# Antibody substitutions against a DUF4864 domain-containing protein from Cytophagales

Target sequence: MANYQYTIDLPMPSPELSPQEVIGLVMESLRQNDKEDTGIETTFNFASPANKMAAGPLLNYKHQVKNPLFQPILNFASYQTSDLVSDGECAQQIIITRNEEGWDSGFLFTLTKQNAEPYTDCWMIDSVRRVNPKVYGVTV

Starting heavy and light chains, each numbered sequentially: VH: QVQLQQSGPGLVKPSGTLSLTCAVSGALIDKDVKWSWVRQSPGRGLEWIGGILYNGNANYSPSLKSRVTMSVDQPKNQFSLHLTSVTAADTAVYYCARLGITRSYWGQGTLVTVSS VL: DIQLTQSPSSLSVSVGDRVTITCRASQAILYNLAWYQQKPGKAPKLLLYAADILASGVPSRFSGSGSGTDFTLTISSLQPEDFATYYCQHYGVLYFFGGGTKVEIK

Predicted starting complex, target first:
């Protein structure tokens, strides 16, 4: 019992995770984001090296996610997903979050499979962009 | 670093079969990466023909599906196009390609003429 | 089946002009639309994906917009190297190309 499930280890990228599993893991972490921002930190662990380089240190990344534009990705009530589009090296999926007041927010996730150490064959997040949750008669 | 090199005859008789092969270097034909054939004629522009995975699973353009097959020779790291019952309307430049979301890679193109 | 209708089919323009090309899908698609540039005798080159994301190495004068059925490629100030034919493309399980828009020198 000394190694209770929320000891110090946050989820990390693995070649065994599909792009859908990465998004699912990250979305659940963001839903449960706490005062220590463990959900945001988990998401940063899955940010690709290129994404981390563009975003800067974790502190800057936390500020970006907490910006009002992206804040609806945190502590939402539920989410829906589109089908995932993939070419085998890049994958994209739309995520629609719904908060407790029933407001929808849309996010386009773009993931790439890494081809260099230390993340060879791991799917990681290159970007998350806001999109319109009502996409012209196409359901998520 | 991914390079696509095409081979195959440039002249095919009407009602015959157009056959082209694409040799891939700088990457392996494996897993969930799809490899495509695209053609281009002066009157129709670019037309995707089909795409194939390493295991032989393929998707074909609905307009060509009845006449097209593709195959993979994984040991040789090659994939091929076969288009049957050709007519003059099939005269085009044929490209093999890897049509990635963020990057695309194209062969050199092969003009195939369908002529008596 | 998705059909992509580009307009105009050709443009006659001068260096420095703002160029706008449209692509209309026969049914709604999400954001999985790409734009390609092709010069005579060359294979197509990817310019944009996901409707508005620039591919690597593509100049910022190129931009995209749209979702659903109506998509636009814009060149903010045409350069001499931009005279080419432009194609939109829907990507996914099947791939569909638009009919092309030829951008020519006036």
């Amino acid at each position: 019992m000394a190694n209770y499930q929320y000891t110090i280890d946050l989820p990390m990228p693995s070649p065994e995770l599909s792009p859908q599993e990465v998004i699912g893991l990250v979305m659940e972490s963001l839903r449960q984001n706490d005062k220590e921002d463990t959900g945001i930190e988990t998401t940063f662990n899955f940010a690709s090296p290129a994404n981390k380089m563009a975003a800067g240190p974790l502190l800057n990344y936390k500020h970006q996610v907490k910006n009002p534009l992206f804040q609806p990705i945190l502590n939402f009530a539920s989410y829906q997903t589109s089908d995932l589009v993939s070419d085998g090296e890049c994958a994209q999926q739309i995520i629609i979050t719904r908060n407790e007041e029933g407001w929808d927010s849309g996010f386009l996730f773009t993931l790439t499979k890494q081809n260099a150490e230390p993340y060879t064959d791991c799917w990681m997040i290159d970007s998350v962009r806001r999109v319109n949750p009502k996409v012209y008669g196409v359901t998520v | 670093q991914v390079q696509l090199q095409q081979s195959g005859p440039g002249l095919v008789k009407p009602s015959g079969t157009l056959s082209l092969t694409c040799a891939v270097s700088g990457a392996l034909i494996d897993k969930d990466v799809k490899w495509s054939w695209v053609r281009q004629s002066p009157g129709r522009g670019l037309e995707w023909i089909g795409g194939i995975l390493y295991n032989g699973n393929a998707n074909y353009s609905p307009s060509l599906k009845s006449r097209v097959t593709m195959s993979v020779d994984q040991p040789k790291n090659q994939f091929s196009l076969h288009l049957t019952s050709v007519t003059a309307a099939d005269t085009a430049v044929y490209y093999c390609a890897r049509l990635g979301i963020t990057r695309s890679y194209w062969g050199q193109g092969t003009l195939v003429t369908v002529s008596s | 089946d998705i059909q992509l209708t580009q307009s105009p089919s050709s443009l006659s323009v001068s260096v420095g002009d703002r160029v706008t090309i449209t692509c209309r899908a026969s049914q709604a698609i999400l954001y999985n639309l790409a734009w390609y540039q092709q010069k005579p005798g060359k294979a197509p080159k990817l310019l944009l994906y996901a409707a508005d994301i620039l591919a690597s190495g593509v100049p910022s004068r190129f931009s995209g917009s749209g979702s659903g059925t109506d998509f636009t490629l814009t060149i903010s100030s045409l350069q001499p190297e931009d005279f080419a034919t432009y194609y939109c493309q829907h990507y996914g399980v099947l791939y569909f190309f638009g009919g092309g828009t030829k951008v020519e020198i006036k």

All structures and outcomes here are computed predictions about the binding interface, not measurements.

## Heavy K to P at position 34 and T to R at position 102

Is this mutant predicted to enhance affinity, reduce it or leave it unchanged? Enhance it, so the mutant becomes the reference.

In CDR-H1, P34 packs against target D87, which the lysine only grazes. In CDR-H3, R102 turns a marginal contact with target C90 into packing, and its long, positive side chain forms a salt bridge with target D126. Either substitution could supply the gain.

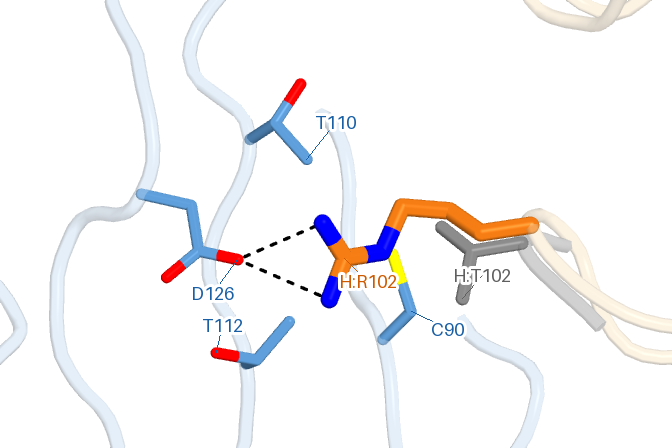
Heavy T to R at position 102 near target C90 and D126, with the old side chain gray, the new orange and the target blue. The close-ups each come from a single predicted structure, whose polar contacts are dashed; the text follows the consensus of the predictions, so the two can differ.

## Heavy P to N at position 34; light Y to F at position 31 and Y to L at position 49

Does the prediction make this mutant stickier? No, far less sticky, and the reference stays.

No reliable binding pose emerges. In the reference, light Y31 of CDR-L1 lies against target V85, Q92, I94, L108 and Y136 and hydrogen-bonds to the Q92 backbone. Phenylalanine lacks the hydroxyl for that bond. Losing heavy P34 may also matter, while light framework Y49 only brushes target Q92.

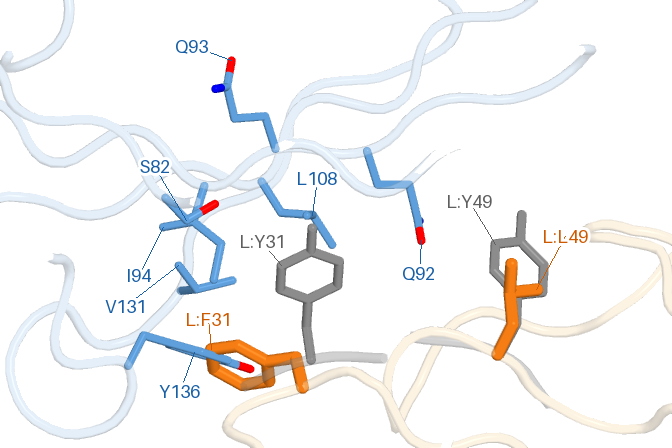
Light Y to F at position 31 and Y to L at position 49, overlaid on the reference pose near target Q92, I94 and L108.

## Heavy G to Y at position 100 and I to S at position 101

Which way does predicted affinity shift? Sharply downward, so neither substitution is kept.

The mutant cannot be placed confidently. Heavy I101 in CDR-H3 covers target V85, S86, D87 and C90, with a backbone hydrogen bond to D87. Serine offers much less nonpolar surface, and a tyrosine replacing heavy G100 may crowd target D87.

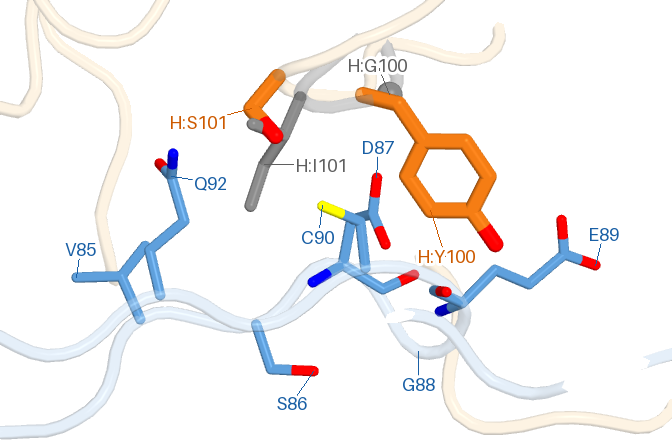
Heavy G to Y at position 100 and I to S at position 101, overlaid on the reference pose near target V85, D87 and C90.

## Heavy V to Y at position 33 and G to Y at position 100; light D to E at position 52

Is this mutant predicted to be the better binder? No, it is far worse than the reference.

Its pose is uncertain. Two bulky rings replace small heavy residues beside target G88 and D87, where room may be short. Light E52 in CDR-L2 keeps the charge that pairs aspartate with target R129, but lengthens the side chain.

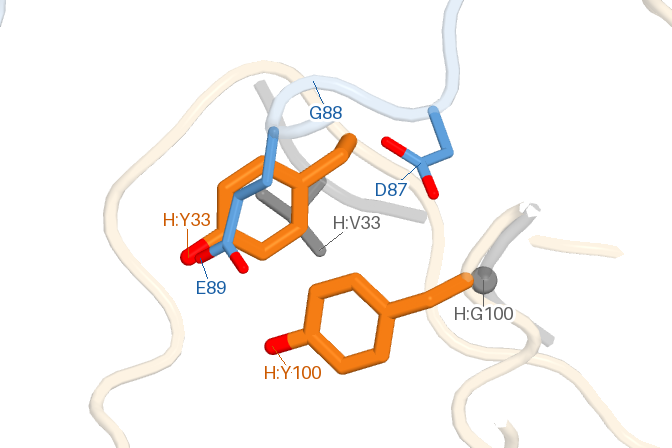
Heavy V to Y at position 33 and G to Y at position 100, overlaid on the reference pose near target D87 and G88.

## Heavy P to S at position 34 and R to S at position 102; light I to V at position 53

Is this mutant expected to bind more strongly? No, much more weakly, and the reference holds.

No dependable pose is found. The serines replace both residues behind the earlier gain, and heavy S102 cannot form a salt bridge with target D126. Valine also shortens light I53, which rests on target R129.

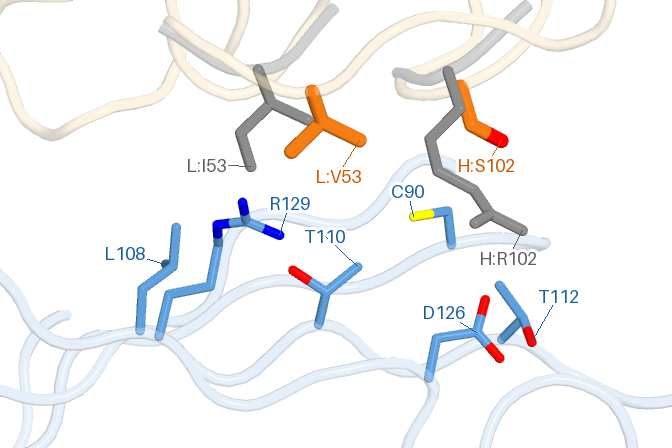
Heavy R to S at position 102 and light I to V at position 53, near target C90, D126 and R129.

## Heavy D to K at position 32 and I to Y at position 101; light L to A at position 30

How does this mutant's predicted affinity compare with the reference? It is greatly reduced, and the mutant is dropped.

The binding position is unresolved. Tyrosine may be too large for heavy I101's place on the target loop, and alanine trims light L30, which packs against target I94 and Y136. Heavy K32 reverses a charge at the fringe of target D87 and G88. Their effects cannot be separated.

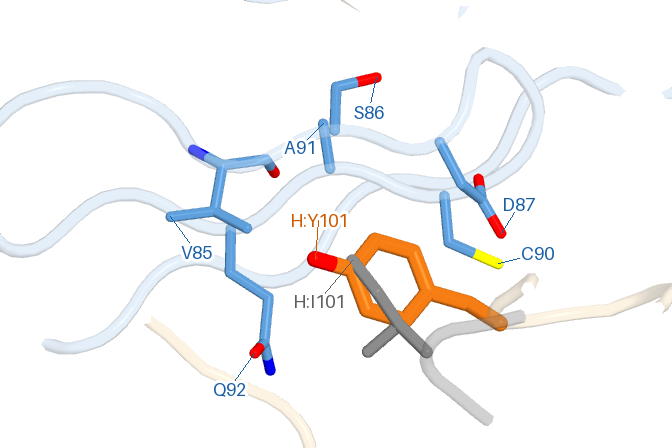
Heavy I to Y at position 101, near target V85, S86, D87 and C90.

## Light Y to V at position 31 and Y to V at position 91

Is this mutant modelled as stickier? No, less sticky, so both tyrosines stay.

Light V31 retains only target I94 from the tyrosine's broad footprint. In CDR-L3, Y91 packs against target V85 and hydrogen-bonds to Q92, whereas V91 merely skims V85. Valine probably lacks the reach for these sites, and it has no hydroxyl.

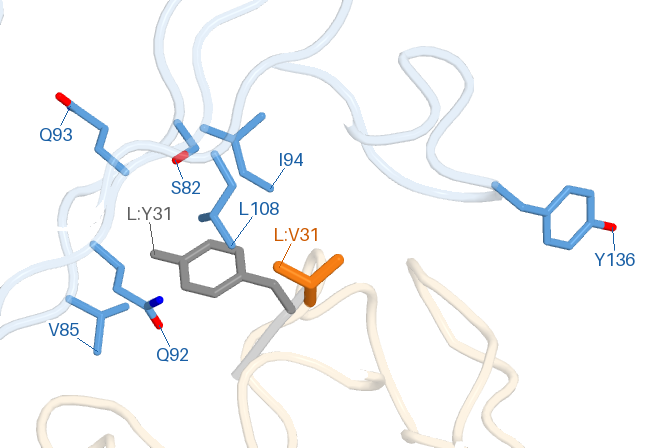
Light Y to V at position 31, near target Q92, I94, L108 and Y136.

## Heavy V to R at position 33; light Y to L at position 31 and I to Q at position 53

Does predicted affinity rise or fall? It falls, leaving the reference in place.

Heavy R33 still meets target G88. Light L31 contacts target L108, V131 and Y136 but gives up V85, Q92 and I94, while light Q53 largely loses R129. The light-chain losses are the likelier cause.

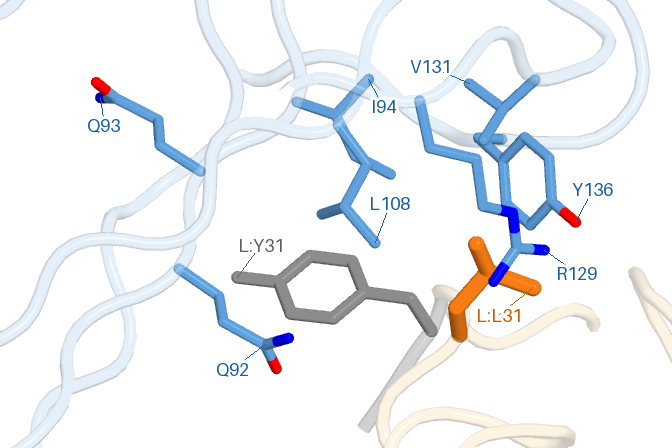
Light Y to L at position 31, near target Q92, I94, L108 and V131.

## Heavy I to V at position 101 and R to P at position 102

Does this mutant bind better in the prediction? No, far worse, and it is set aside.

No pose is credible. Valine shortens the side chain lying across the target loop. Proline removes the charge facing target D126 and may distort CDR-H3 next to its backbone hydrogen bond with target D87.

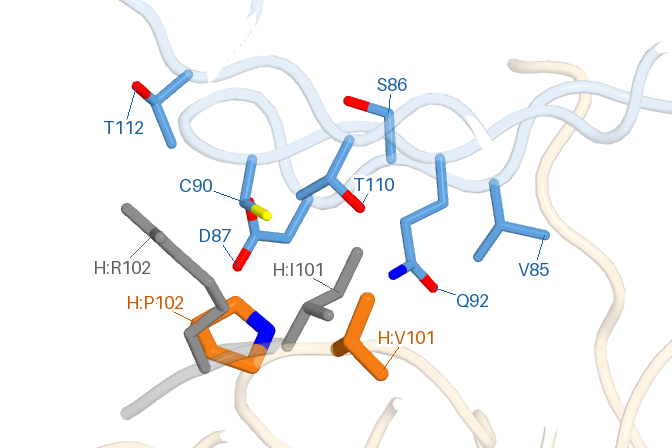
Heavy I to V at position 101 and R to P at position 102, near target V85, D87 and C90.

## Heavy P to R at position 34; light L to M at position 30

Is this a stronger binder by computation? No, it is weaker than the reference, which remains.

Light M30 preserves packing with target I94 and Y136. Heavy R34 makes no stable contact, although its charge might seem suited to target D87. Heavy V33 also loses target G88, and light framework S67 loses V135. Proline's rigidity may help hold CDR-H1 in place.

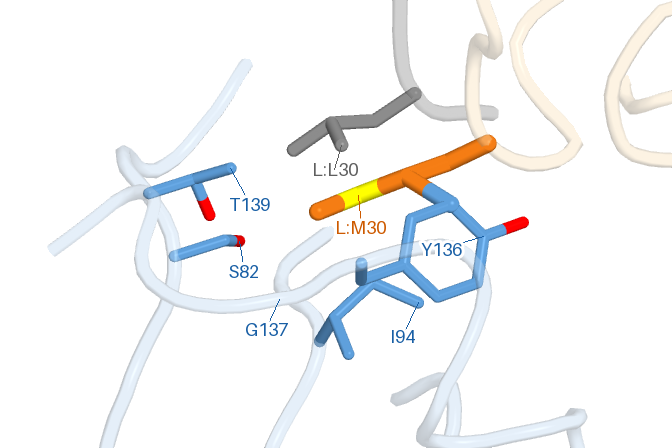
Light L to M at position 30, near target I94 and Y136.

## Light L to G at position 30

Is this substitution predicted to enhance affinity, reduce it or be neutral? Reduce it, so the reference keeps leucine.

Glycine abandons target I94 and Y136 and only brushes V135. Neighboring light Y31 gains target V131 but loses L108 and both its packing and hydrogen bond with Q92. In this setting, leucine appears to help position the tyrosine.

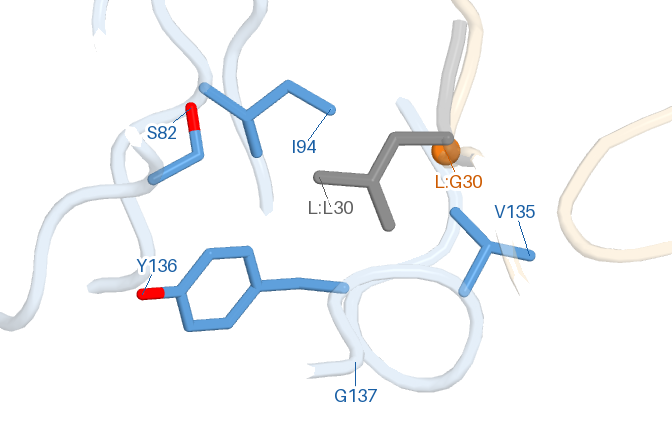
Light L to G at position 30, near target I94, V135 and Y136.

## Light Y to N at position 91

Should this substitution make the binder stickier? No, it is predicted to be less sticky and is not kept.

Asparagine loses the hydrogen bond to target Q92 and scarcely reaches V85. Light N32 picks up packing on V85, evidently too little to compensate. Polarity alone seems unable to replace tyrosine's ring and reach.

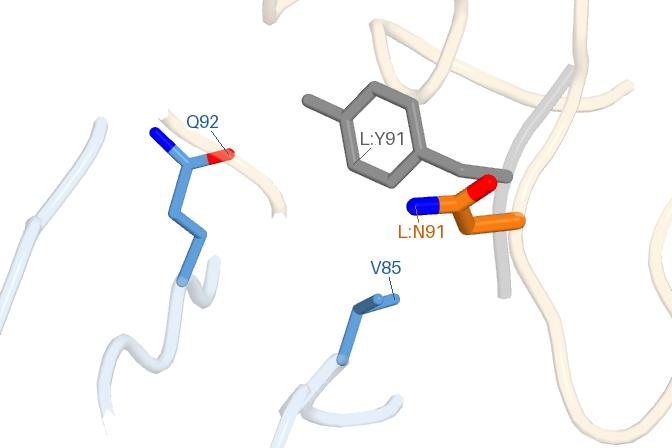
Light Y to N at position 91, near target V85 and Q92.

## Light L to I at position 30 and N to D at position 32

Where does predicted affinity go? Steeply down, and the reference is unchanged.

The mutant has no trustworthy pose. Isoleucine branches closer to the backbone than leucine, and aspartate brings charge near nonpolar target V85. Either could unsettle CDR-L1, but the contacts do not explain so large a drop.

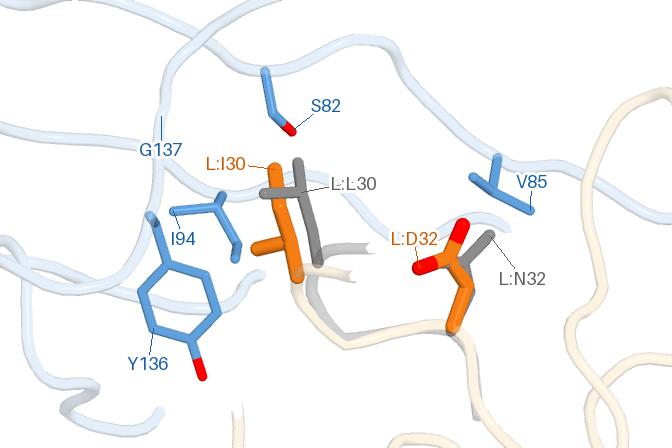
Light L to I at position 30 and N to D at position 32, near target V85, I94 and Y136.

## Light L to G at position 30, N to S at position 32 and A to E at position 50

Is this mutant the better predicted binder? Yes, and it becomes the reference with all three substitutions.

In CDR-L2, alanine hardly reaches the target, whereas E50 hydrogen-bonds to target Q92, packs against L108 and forms a salt bridge with R129. Light G30 and S32 make only faint contacts. Light Y31 trades target Q92 and I94 for R129 and V131.

Because G30 alone is unfavorable, the gain presumably depends on its partners. E50 is the natural candidate, since it engages Q92 as the tyrosine leaves, but no mutant isolates it.

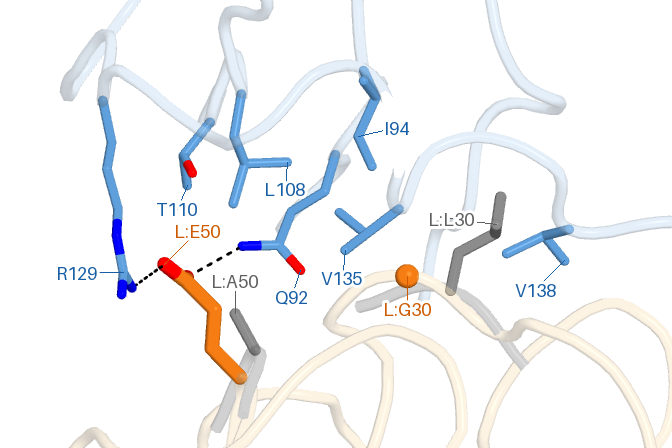
Light L to G at position 30 and A to E at position 50, near target Q92, I94, L108 and R129.

## Heavy V to L at position 33 and R to A at position 102; light D to G at position 52

Is stronger binding predicted for this mutant? No, far weaker binding, so the reference stands.

The pose becomes unreliable. Heavy A102 and light G52 remove the charges that pair with target D126 and R129, plausibly loosening both chains at once. Heavy L33 also adds bulk beside target G88.

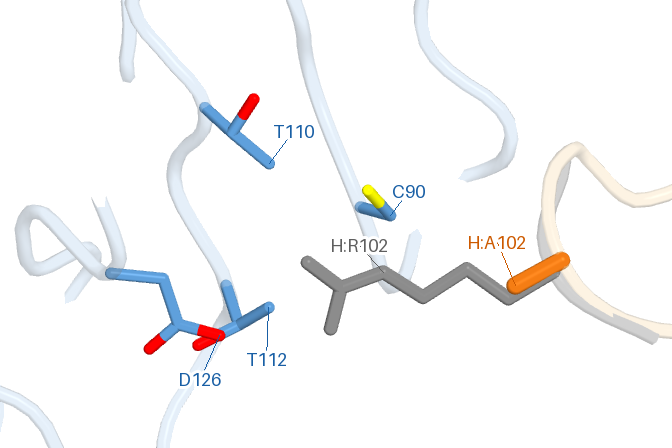
Heavy R to A at position 102, overlaid on the reference pose near target C90 and D126.

## Heavy K to R at position 31

What does this substitution do to predicted affinity? It enhances it, and the mutant becomes the reference.

Both side chains are positive, and neither holds a steady target contact from this CDR-H1 position. The contacts leave the gain unexplained.

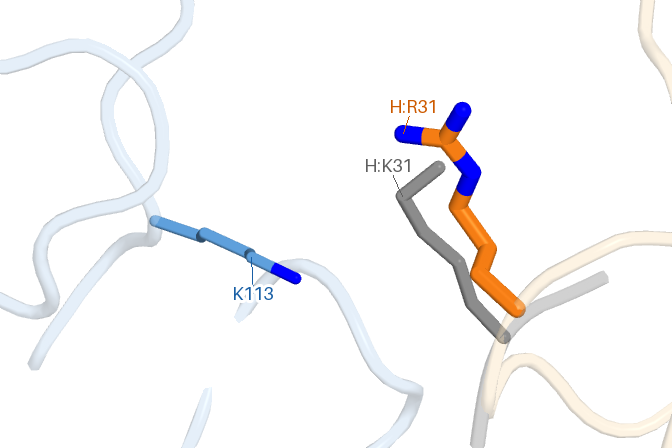
Heavy K to R at position 31, shown with target K113.

## What the predictions favor

The best design carries heavy R31, P34 and R102 with light G30, S32 and E50. It is predicted to bind far better than the start, with moderate confidence in its interface.

Final sequences: VH: QVQLQQSGPGLVKPSGTLSLTCAVSGALIDRDVPWSWVRQSPGRGLEWIGGILYNGNANYSPSLKSRVTMSVDQPKNQFSLHLTSVTAADTAVYYCARLGIRRSYWGQGTLVTVSS VL: DIQLTQSPSSLSVSVGDRVTITCRASQAIGYSLAWYQQKPGKAPKLLLYEADILASGVPSRFSGSGSGTDFTLTISSLQPEDFATYYCQHYGVLYFFGGGTKVEIK

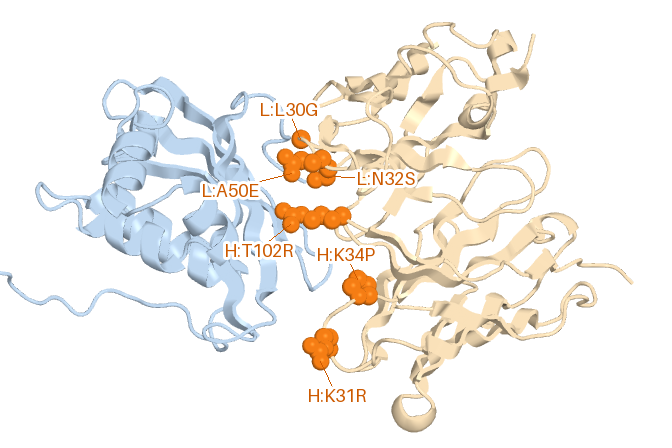
The final complex, with the target pale blue, the binder pale orange and side chains that differ from the start as orange spheres.

Along the target's loop from V85 to E89, the predictions favor compact, nonpolar heavy residues: V33 on G88, P34 on D87, and I101 spanning the loop and C90. Charges complement the target, with heavy R98 facing E89, heavy R102 facing D126, and light E50 and D52 facing R129.

Tyrosines suit the light chain's packing sites, with Y31 against target R129, V131 and V135, and Y91 against V85. Target Q92 appears to want a hydrogen-bond partner, which light E50 supplies.

The predictions discourage shrinking those tyrosines, removing the paired charges, replacing heavy P34 or I101, and putting a bulky ring at heavy position 100, though most of this evidence comes from combined substitutions. Light G30 is favored only in the company of S32 and E50.